Changes to a minibinder against the hydrogenase maturation factor HypA

The starting design was a helical minibinder of 91 residues, modeled against an archaeal HypA. Every structure here was computed, so each effect on binding is a prediction and not a measurement.

Target sequence: MHEFSAVQHVLNDLEKNPRDIKVKLGAMRADKEVFLSTLKEMRRGTDLESIRIEAEKIDAKGKCSCSFEGEIEVPGHVHFLRCPKCGEVCETVKGNELIIEDLENA

Starting binder sequence: DAEAERELREYSEEYREAVLAVFERSYRKLRRAGLGGSREARELERLIREIPRWSREEFARFLRRQARDLLRRYGRFFSEDMREFFRRLAQ

Co-folded model of the target and the binder:
């Protein structure tokens, strides 16, 4: 499933550099709860199981030629946004992010 | 590349839907600007008509040939997954 590509990206990053992290997850990439539960299952029984992972949702935001610019609710992983005002495909302003940050600073 | 071929097999219909949606938007924009007779508008009209009828393999061939142009012209409308996929095809 395409929504699991974000999970695999995080796992690959952790394999190279194990540490506690915060993930800023664009709503177009995956549902946050599904993302976290999938990460938990895939880490079970591995060296990565004890790593703390927090997630923060970045809401999807679109910009439409009809003058709408704002948050667009999405059911989970999607490939494009439609304007809730006119139904046209809009430019994606936010919602595509997958940002990995260290959870602790020295 | 094996990853791109797997994505073509597994996500062909999702990619077809997204490409069509963006092409339809672009076509309507040209029509509203009085450019419905332009070469670009005629090509979009043809693609919108034909893409739903293509086999998976015909659509895959189109994507391989057009990935770079799709990114350049329409990348701002697509998910990051599709942009990454098109980048892989364009290599």
């Amino acid at each position: 499933m395409h929504e699991f590509s974000a999970v695999q990206h995080v796992l690959n990053d952790l394999e190279k550099n194990p540490r506690d992290i915060k993930v800023k997850l664009g709503a177009m990439r995956a549902d946050k709860e599904v993302f976290l539960s999938t990460l938990k299952e895939m880490r079970r029984g591995t060296d990565l199981e004890s790593i703390r992972i927090e997630a923060e949702k970045i809401d999807a935001k679109g910009k439409c030629s009809c003058s709408f610019e704002g948050e667009i609710e999405v059911p989970g992983h999607v490939h494009f946004l439609r304007c809730p005002k006119c139904g046209e495909v809009c430019e994606t302003v936010k919602g595509n992010e997958l940002i990995i940050e260290d959870l602790e600073n020295a | 590349d094996a990853e791109a071929e797997r994505e073509l097999r597994e996500y062909s219909e999702e990619y077809r839907e997204a490409v069509l949606a963006v092409f339809e938007r672009s076509y309507r924009k040209l029509r509203r600007a009085g450019l419905g007779g332009s070469r670009e508008a005629r090509e979009l009209e043809r693609l919108i008509r034909e893409i739903p009828r293509w086999s998976r393999e015909e659509f895959a061939r189109f994507l391989r040939r057009q990935a770079r142009d799709l990114l350049r012209r329409y990348g701002r409308f697509f998910s990051e997954d599709m942009r990454e996929f098109f980048r892989r095809l364009a290599q």

The binder's first helix lay along the target's His2, His79, Phe80 and Val89, ending with a salt bridge from binder Arg28 to target Glu88. A second stretch, binder Arg76 to Asp81, ran from the third helix through a loop into the fourth. It met the target's strand at Glu91 and Thr92, along with Asn96, His79 and Arg29.

Trial 1, Arg25His, was probably a neutral change for predicted binding. In the first helix, the arginine had rested on target Val89 and hydrogen bonded to its backbone. Histidine stayed against Val89 and bonded to target Glu88 instead, apparently an even trade. The starting design remained the running best.

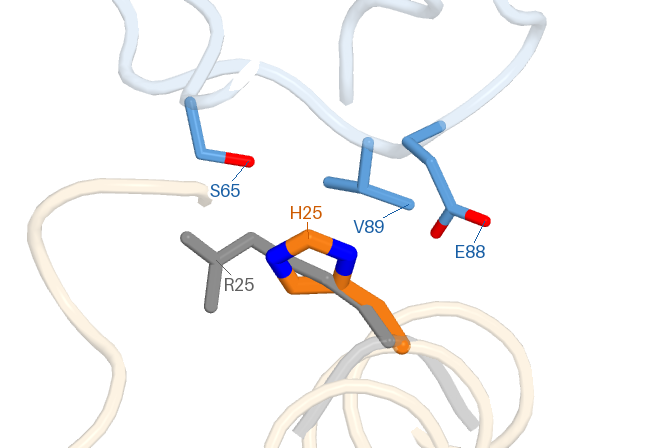
Arg25His near target Ser65, Glu88 and Val89, with the old side chain gray, the new one orange and target residues blue. Dashes in these pictures mark polar contacts in a single prediction; some don't hold up in repeat predictions, and the text doesn't count them.

In trial 2, the Glu7Asp mutant looked like a step backward in the models. This first-helix glutamate had no lasting contact with the target, and aspartate only grazed target His2. Binder Glu17 also came off target Phe80, so the cost may have been indirect.

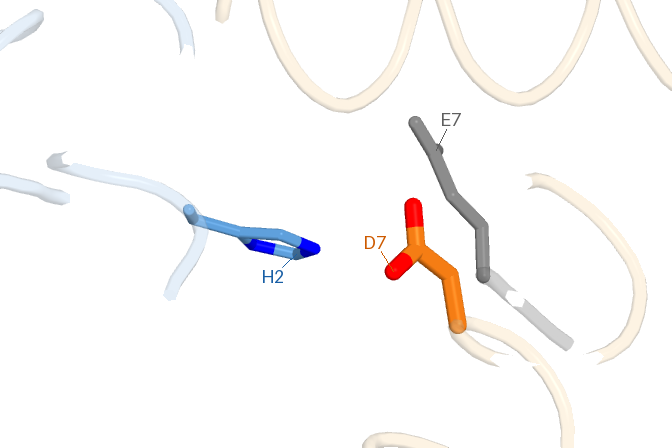
Glu7Asp beside target His2.

Trial 3 put Glu7Asn against the target, with no real predicted change from the running best. Neither side chain held a contact. Position 7 seemed able to do without its charge, and since asparagine is as short as aspartate, length alone did not explain the previous result.

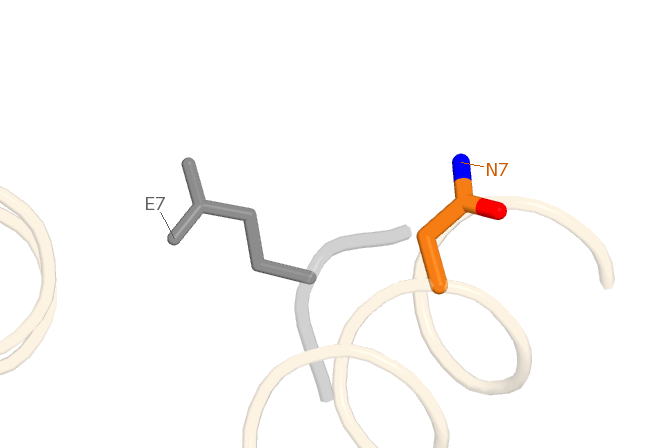
Glu7Asn, with the old binder laid onto the new pose and no target residue near enough to draw.

Trial 4, Arg76Leu, probably gave a much worse binder, going by the prediction. At the end of the third helix, arginine had lain against target Glu91 and formed a salt bridge with it, while its backbone bonded to target Thr92. The leucine variant could not be placed reliably. Leucine offers an acid no charge partner, which plausibly removed an anchor.

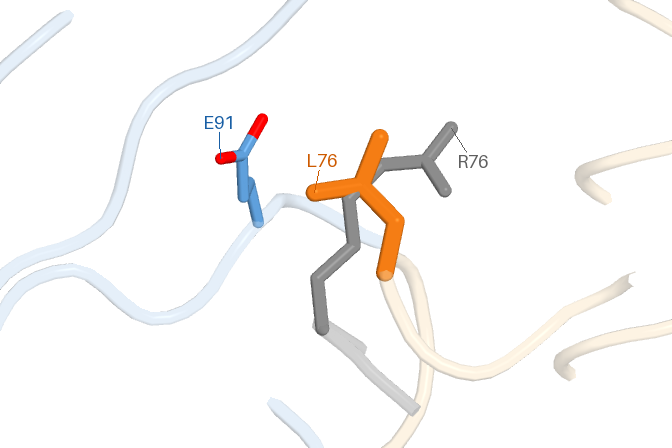
Arg76Leu near target Glu91, with the variant laid onto the earlier pose.

In trial 5, the mutant carrying Val22Ile, Arg32Met, Arg76Lys and Phe77Met looked like a large step backward, with no dependable modeled pose. Binder Val22 and Arg32 had only brushed the target, whereas Arg76 held target Glu91 and Phe77 covered target Val89, Cys90 and Glu91. Lysine kept the charge and methionine the nonpolar character, but neither has the flat shape of the group it replaced. That may have mattered, though no single change could be blamed.

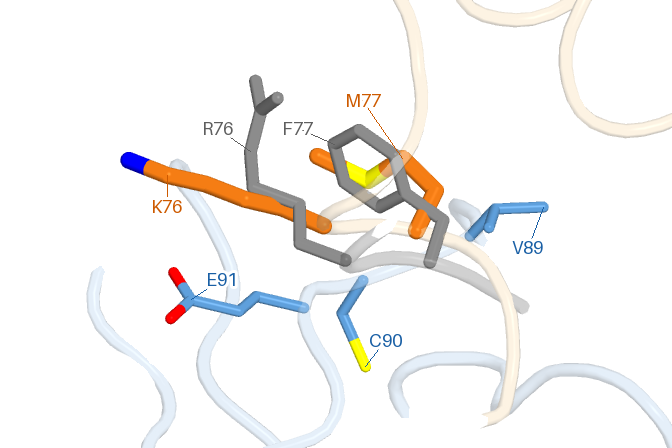
Phe77Met and Arg76Lys near target Val89, Cys90 and Glu91.

Trial 6 combined Ala18Gly, Ala21Ser, Phe78Tyr and Ser79Lys, for a large predicted regression from the running best. The binder's alanines had sat against target Phe80. In the loop, Phe78 had bonded through its backbone to target Asn96, and Ser79 had hydrogen bonded to target His79. No convincing pose remained. Glycine and serine offer an aromatic ring less nonpolar surface, and lysine may have crowded the loop, but these effects were not separated.

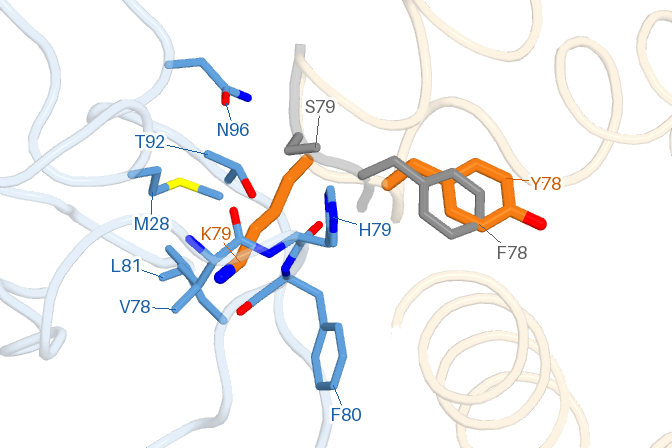
Ser79Lys and Phe78Tyr near target Met28, His79 and Asn96, with the variant laid onto the earlier pose.

Trial 7, with Glu14His, Val22Leu, Arg25Asn and Arg28Lys in the first helix, probably made a worse binder as modeled. Position 14 switched its hydrogen bond from target His79 to His2. Leu22 leaned more fully on target Val89, and Asn25 kept the bond to that residue's backbone, but Lys28 dropped the salt bridge to target Glu88. Binder Glu17 also left target Phe80, and Ser79 lost a bond to target His79. Together the losses seemed to outweigh the added packing.

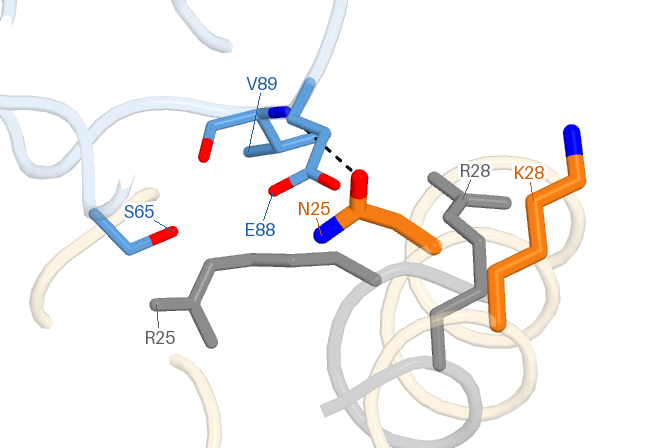
Arg25Asn and Arg28Lys near target Ser65, Glu88 and Val89.

In trial 8, the Glu17Asn mutant looked like a step backward for predicted binding. Glutamate had lain against target Phe80 from the first helix, probably using the nonpolar stem of its side chain. The shorter asparagine hardly reached the ring, and binder Phe78 lost its backbone bond to target Asn96.

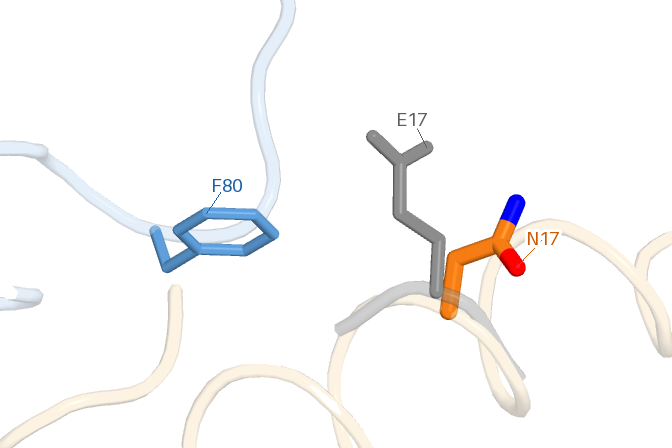
Glu17Asn beside target Phe80.

Trial 9 tested Arg32Tyr, a computed regression from the running best. Late in the first helix, arginine had skimmed target Ser65 and Glu88, and tyrosine found no stable partner. Binder Lys29 gained a bond to target Ser65, while Tyr15 stopped packing against target His2. These small shifts did not clearly explain the result.

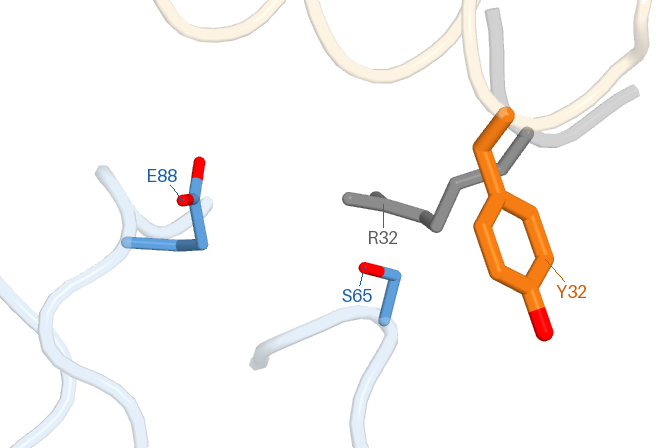
Arg32Tyr near target Ser65 and Glu88.

Trial 10, Phe77Gln, was predicted to give a far worse binder. The phenylalanine ring had spread across target Val89, Cys90 and Glu91, and with glutamine the binder had no trustworthy placement. This change was made alone, which suggested that the patch needed a broad nonpolar face that an amide could not supply.

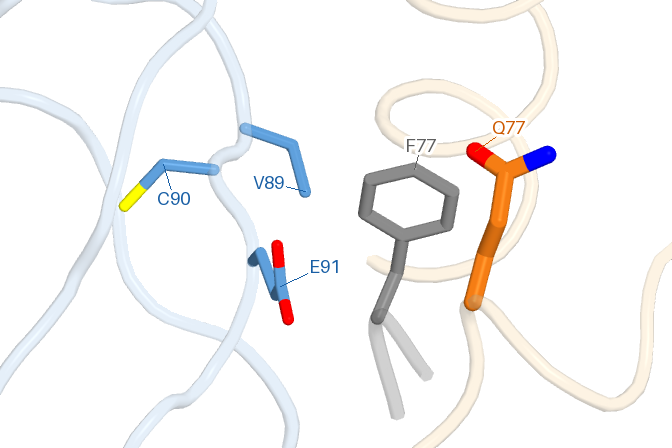
Phe77Gln near target Val89, Cys90 and Glu91.

In trial 11, the mutant with Ala21Tyr, Arg25Ala, Arg28Asp and Ser79Asn looked like a step backward in the prediction. Tyr21 reached beyond target Phe80 to Arg82 and Val89, and Asn79 added contacts with target Met28, His77 and Val78. However, Ala25 gave up the bond to target Val89, Asp28 put a negative charge beside target Glu88, and binder Glu17 left target Phe80. Turning a salt bridge into a repulsion was a plausible cost, though it was not tested alone.

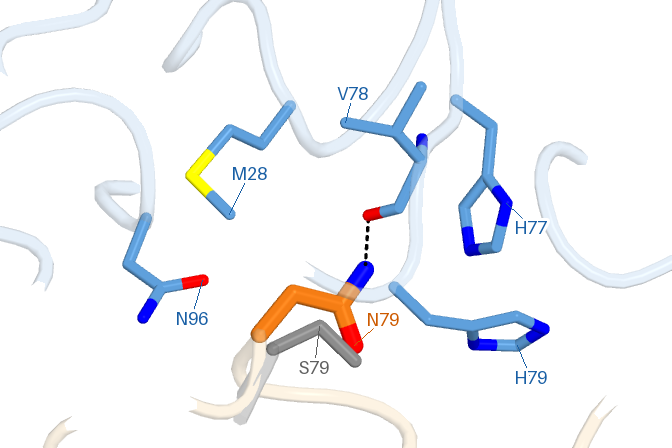
Ser79Asn among target Met28, His77, Val78, His79 and Asn96.

Trial 12 brought together Glu14Gln, Arg25His, Gln66Asp and Asp81Pro, for a predicted improvement on the running best. Gln14 kept the hydrogen bond to target His79 and now packed against it too. His25 again bonded to target Glu88, and position 66, in the third helix, stayed clear of the target. Asp81 had bonded to target Ser5 and His77 and paired with Arg29, whereas proline nestled against target His2 and Arg29. Binder Glu84 picked up a bond to target Ser5, and Ser79 reached target Met28.

Proline often suits the first turn of a helix and may have steadied the fourth helix here. Still, only Arg25His had been tried alone, with little effect, so the gain could not be assigned. All these changes were carried forward as the new running best.

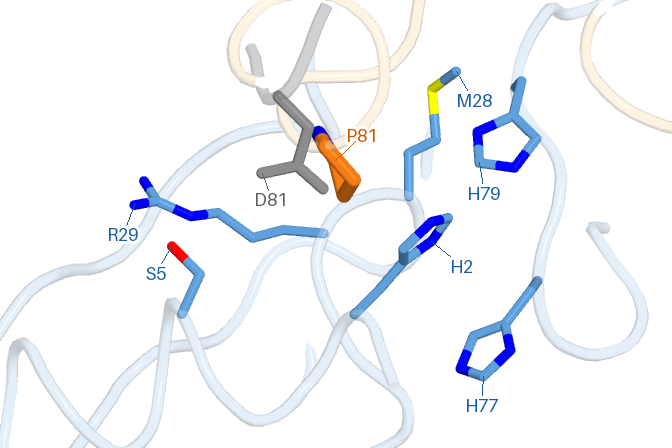
Asp81Pro near target His2, Ser5, Arg29 and His77.

Trial 13, Glu17Lys, probably made a much worse binder, according to the models. Lysine made only glancing contact with target Phe80, where glutamate had packed. Binder Glu84 also lost its bond to target Ser5 and its salt bridge to Arg29, and Ser79 left target Met28. Since both a long and a short replacement had fared worse, glutamate's charge or shape seemed to matter beyond its reach.

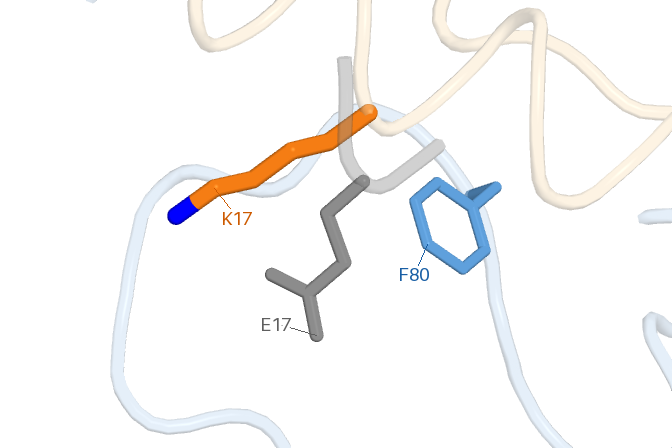
Glu17Lys beside target Phe80.

In trial 14, the Ala4Ile mutant looked like an improvement in predicted binding. Near the start of the first helix, neither residue had a steady partner on the target, and binder Tyr11 lost a hydrogen bond to the backbone of target His2. The contacts did not explain the gain. The change was kept in the running best.

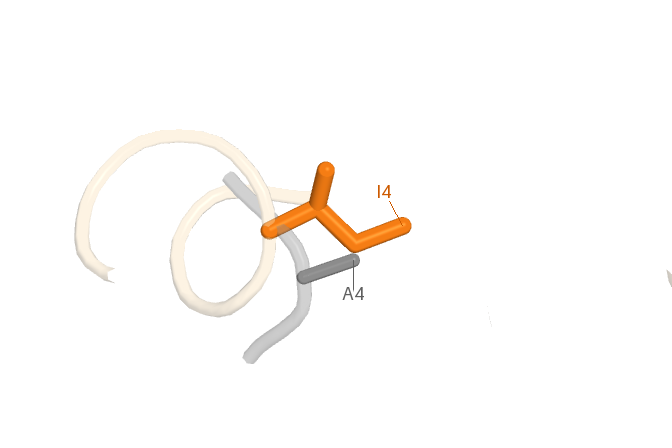
Ala4Ile, with no target residue close enough to draw.

Trial 15 tried Gln14Thr, a predicted regression from the running best. Threonine preserved the hydrogen bond to target His79 but no longer packed against it. Its short, branched side chain is also less suited to a helix, and either effect could have contributed.

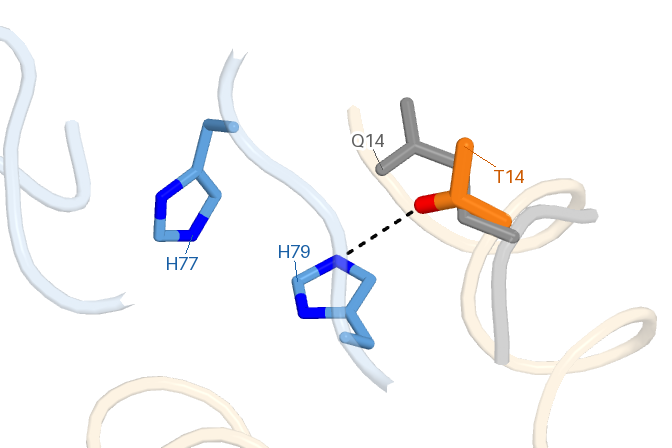
Gln14Thr near target His77 and His79.

Trial 16, with Tyr11Trp, Arg76Asp, Ser79Tyr and Arg83Lys, was expected to bind far worse. Binder Tyr11 had rested on target His2, Ser79 had fitted against target Met28 and His79, and Arg83 had just brushed target Asn96. The variant had no credible pose. Aspartate at 76 would face target Glu91 with a like charge, and tyrosine at 79 might not fit, but neither was isolated as the cause.

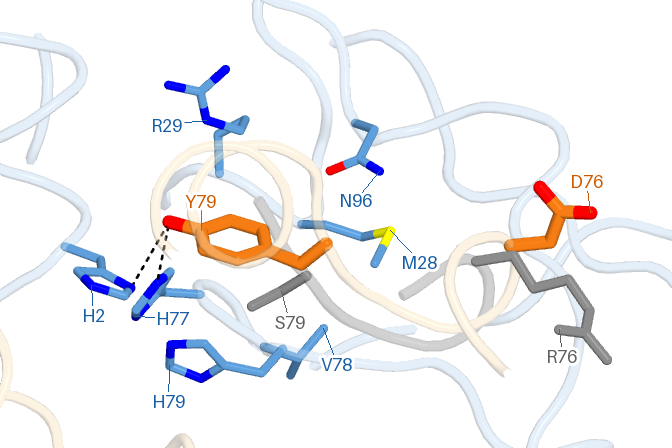
Ser79Tyr and Arg76Asp, with target residues including Met28, His79 and Asn96.

In trial 17, the Glu80Asp mutant looked like a large step backward in the models. At the start of the fourth helix, glutamate had packed against target Arg29 and Asn96. Aspartate held on to Asn96 but lost Arg29. Binder Phe78, Ser79 and Glu84 also lost contacts with target Asn96, Met28 and Ser5, respectively. With the charge unchanged, the shorter reach seemed to have loosened the whole segment.

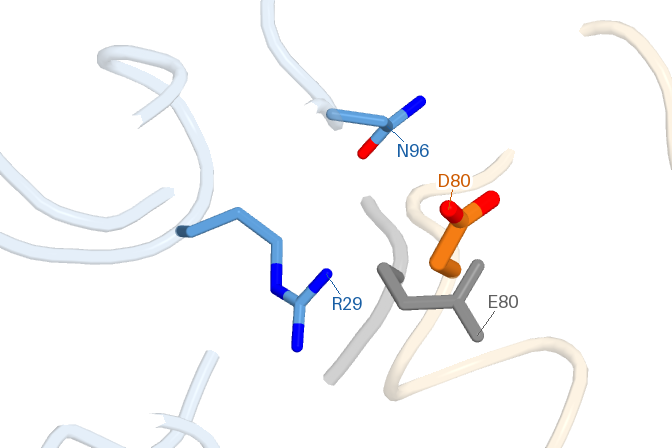
Glu80Asp near target Arg29 and Asn96.

The overall best was the design from trial 14, carrying Ala4Ile, Glu14Gln, Arg25His, Gln66Asp and Asp81Pro. It was predicted to bind better than the start, with a confidently modeled interface.

Final binder sequence: DAEIERELREYSEQYREAVLAVFEHSYRKLRRAGLGGSREARELERLIREIPRWSREEFARFLRRDARDLLRRYGRFFSEPMREFFRRLAQ

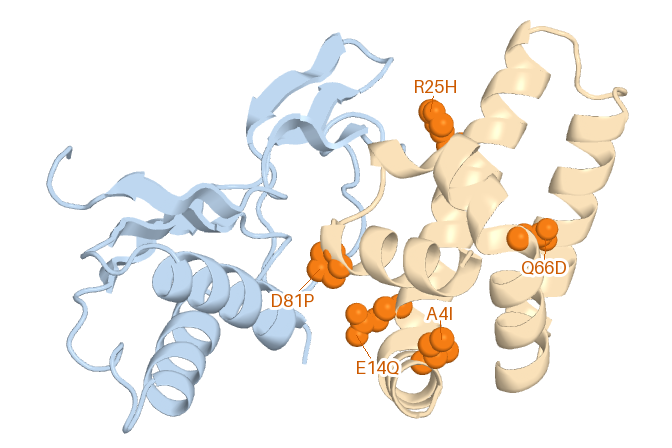
The final complex, with the target pale blue, the binder pale orange and the side chains that differ from the start as orange spheres.

Against this target, the predictions favored keeping binder Arg76 to pair with target Glu91 and an aromatic Phe77 over target Val89 and Cys90. They favored a full-length glutamate at 80 against target Arg29 and Asn96, and another at 17 on target Phe80. Glutamine at 14 suited target His79, apparently by combining a hydrogen bond with packing.

Support was less direct for small Ala18 and Ala21 against target Phe80, Arg28 opposite target Glu88, a compact Ser79 at target His79, and Pro81 against target His2 and Arg29, because these were only changed in groups. Position 25 accepted arginine or histidine, and isoleucine at 4 was favored for no visible reason. The predictions argued against shortening positions 14, 17 or 80, putting lysine at 17, removing the charge at 76 or making 77 polar. More tentatively, they discouraged bulky residues at 79 and binder acids facing target Glu88 or Glu91.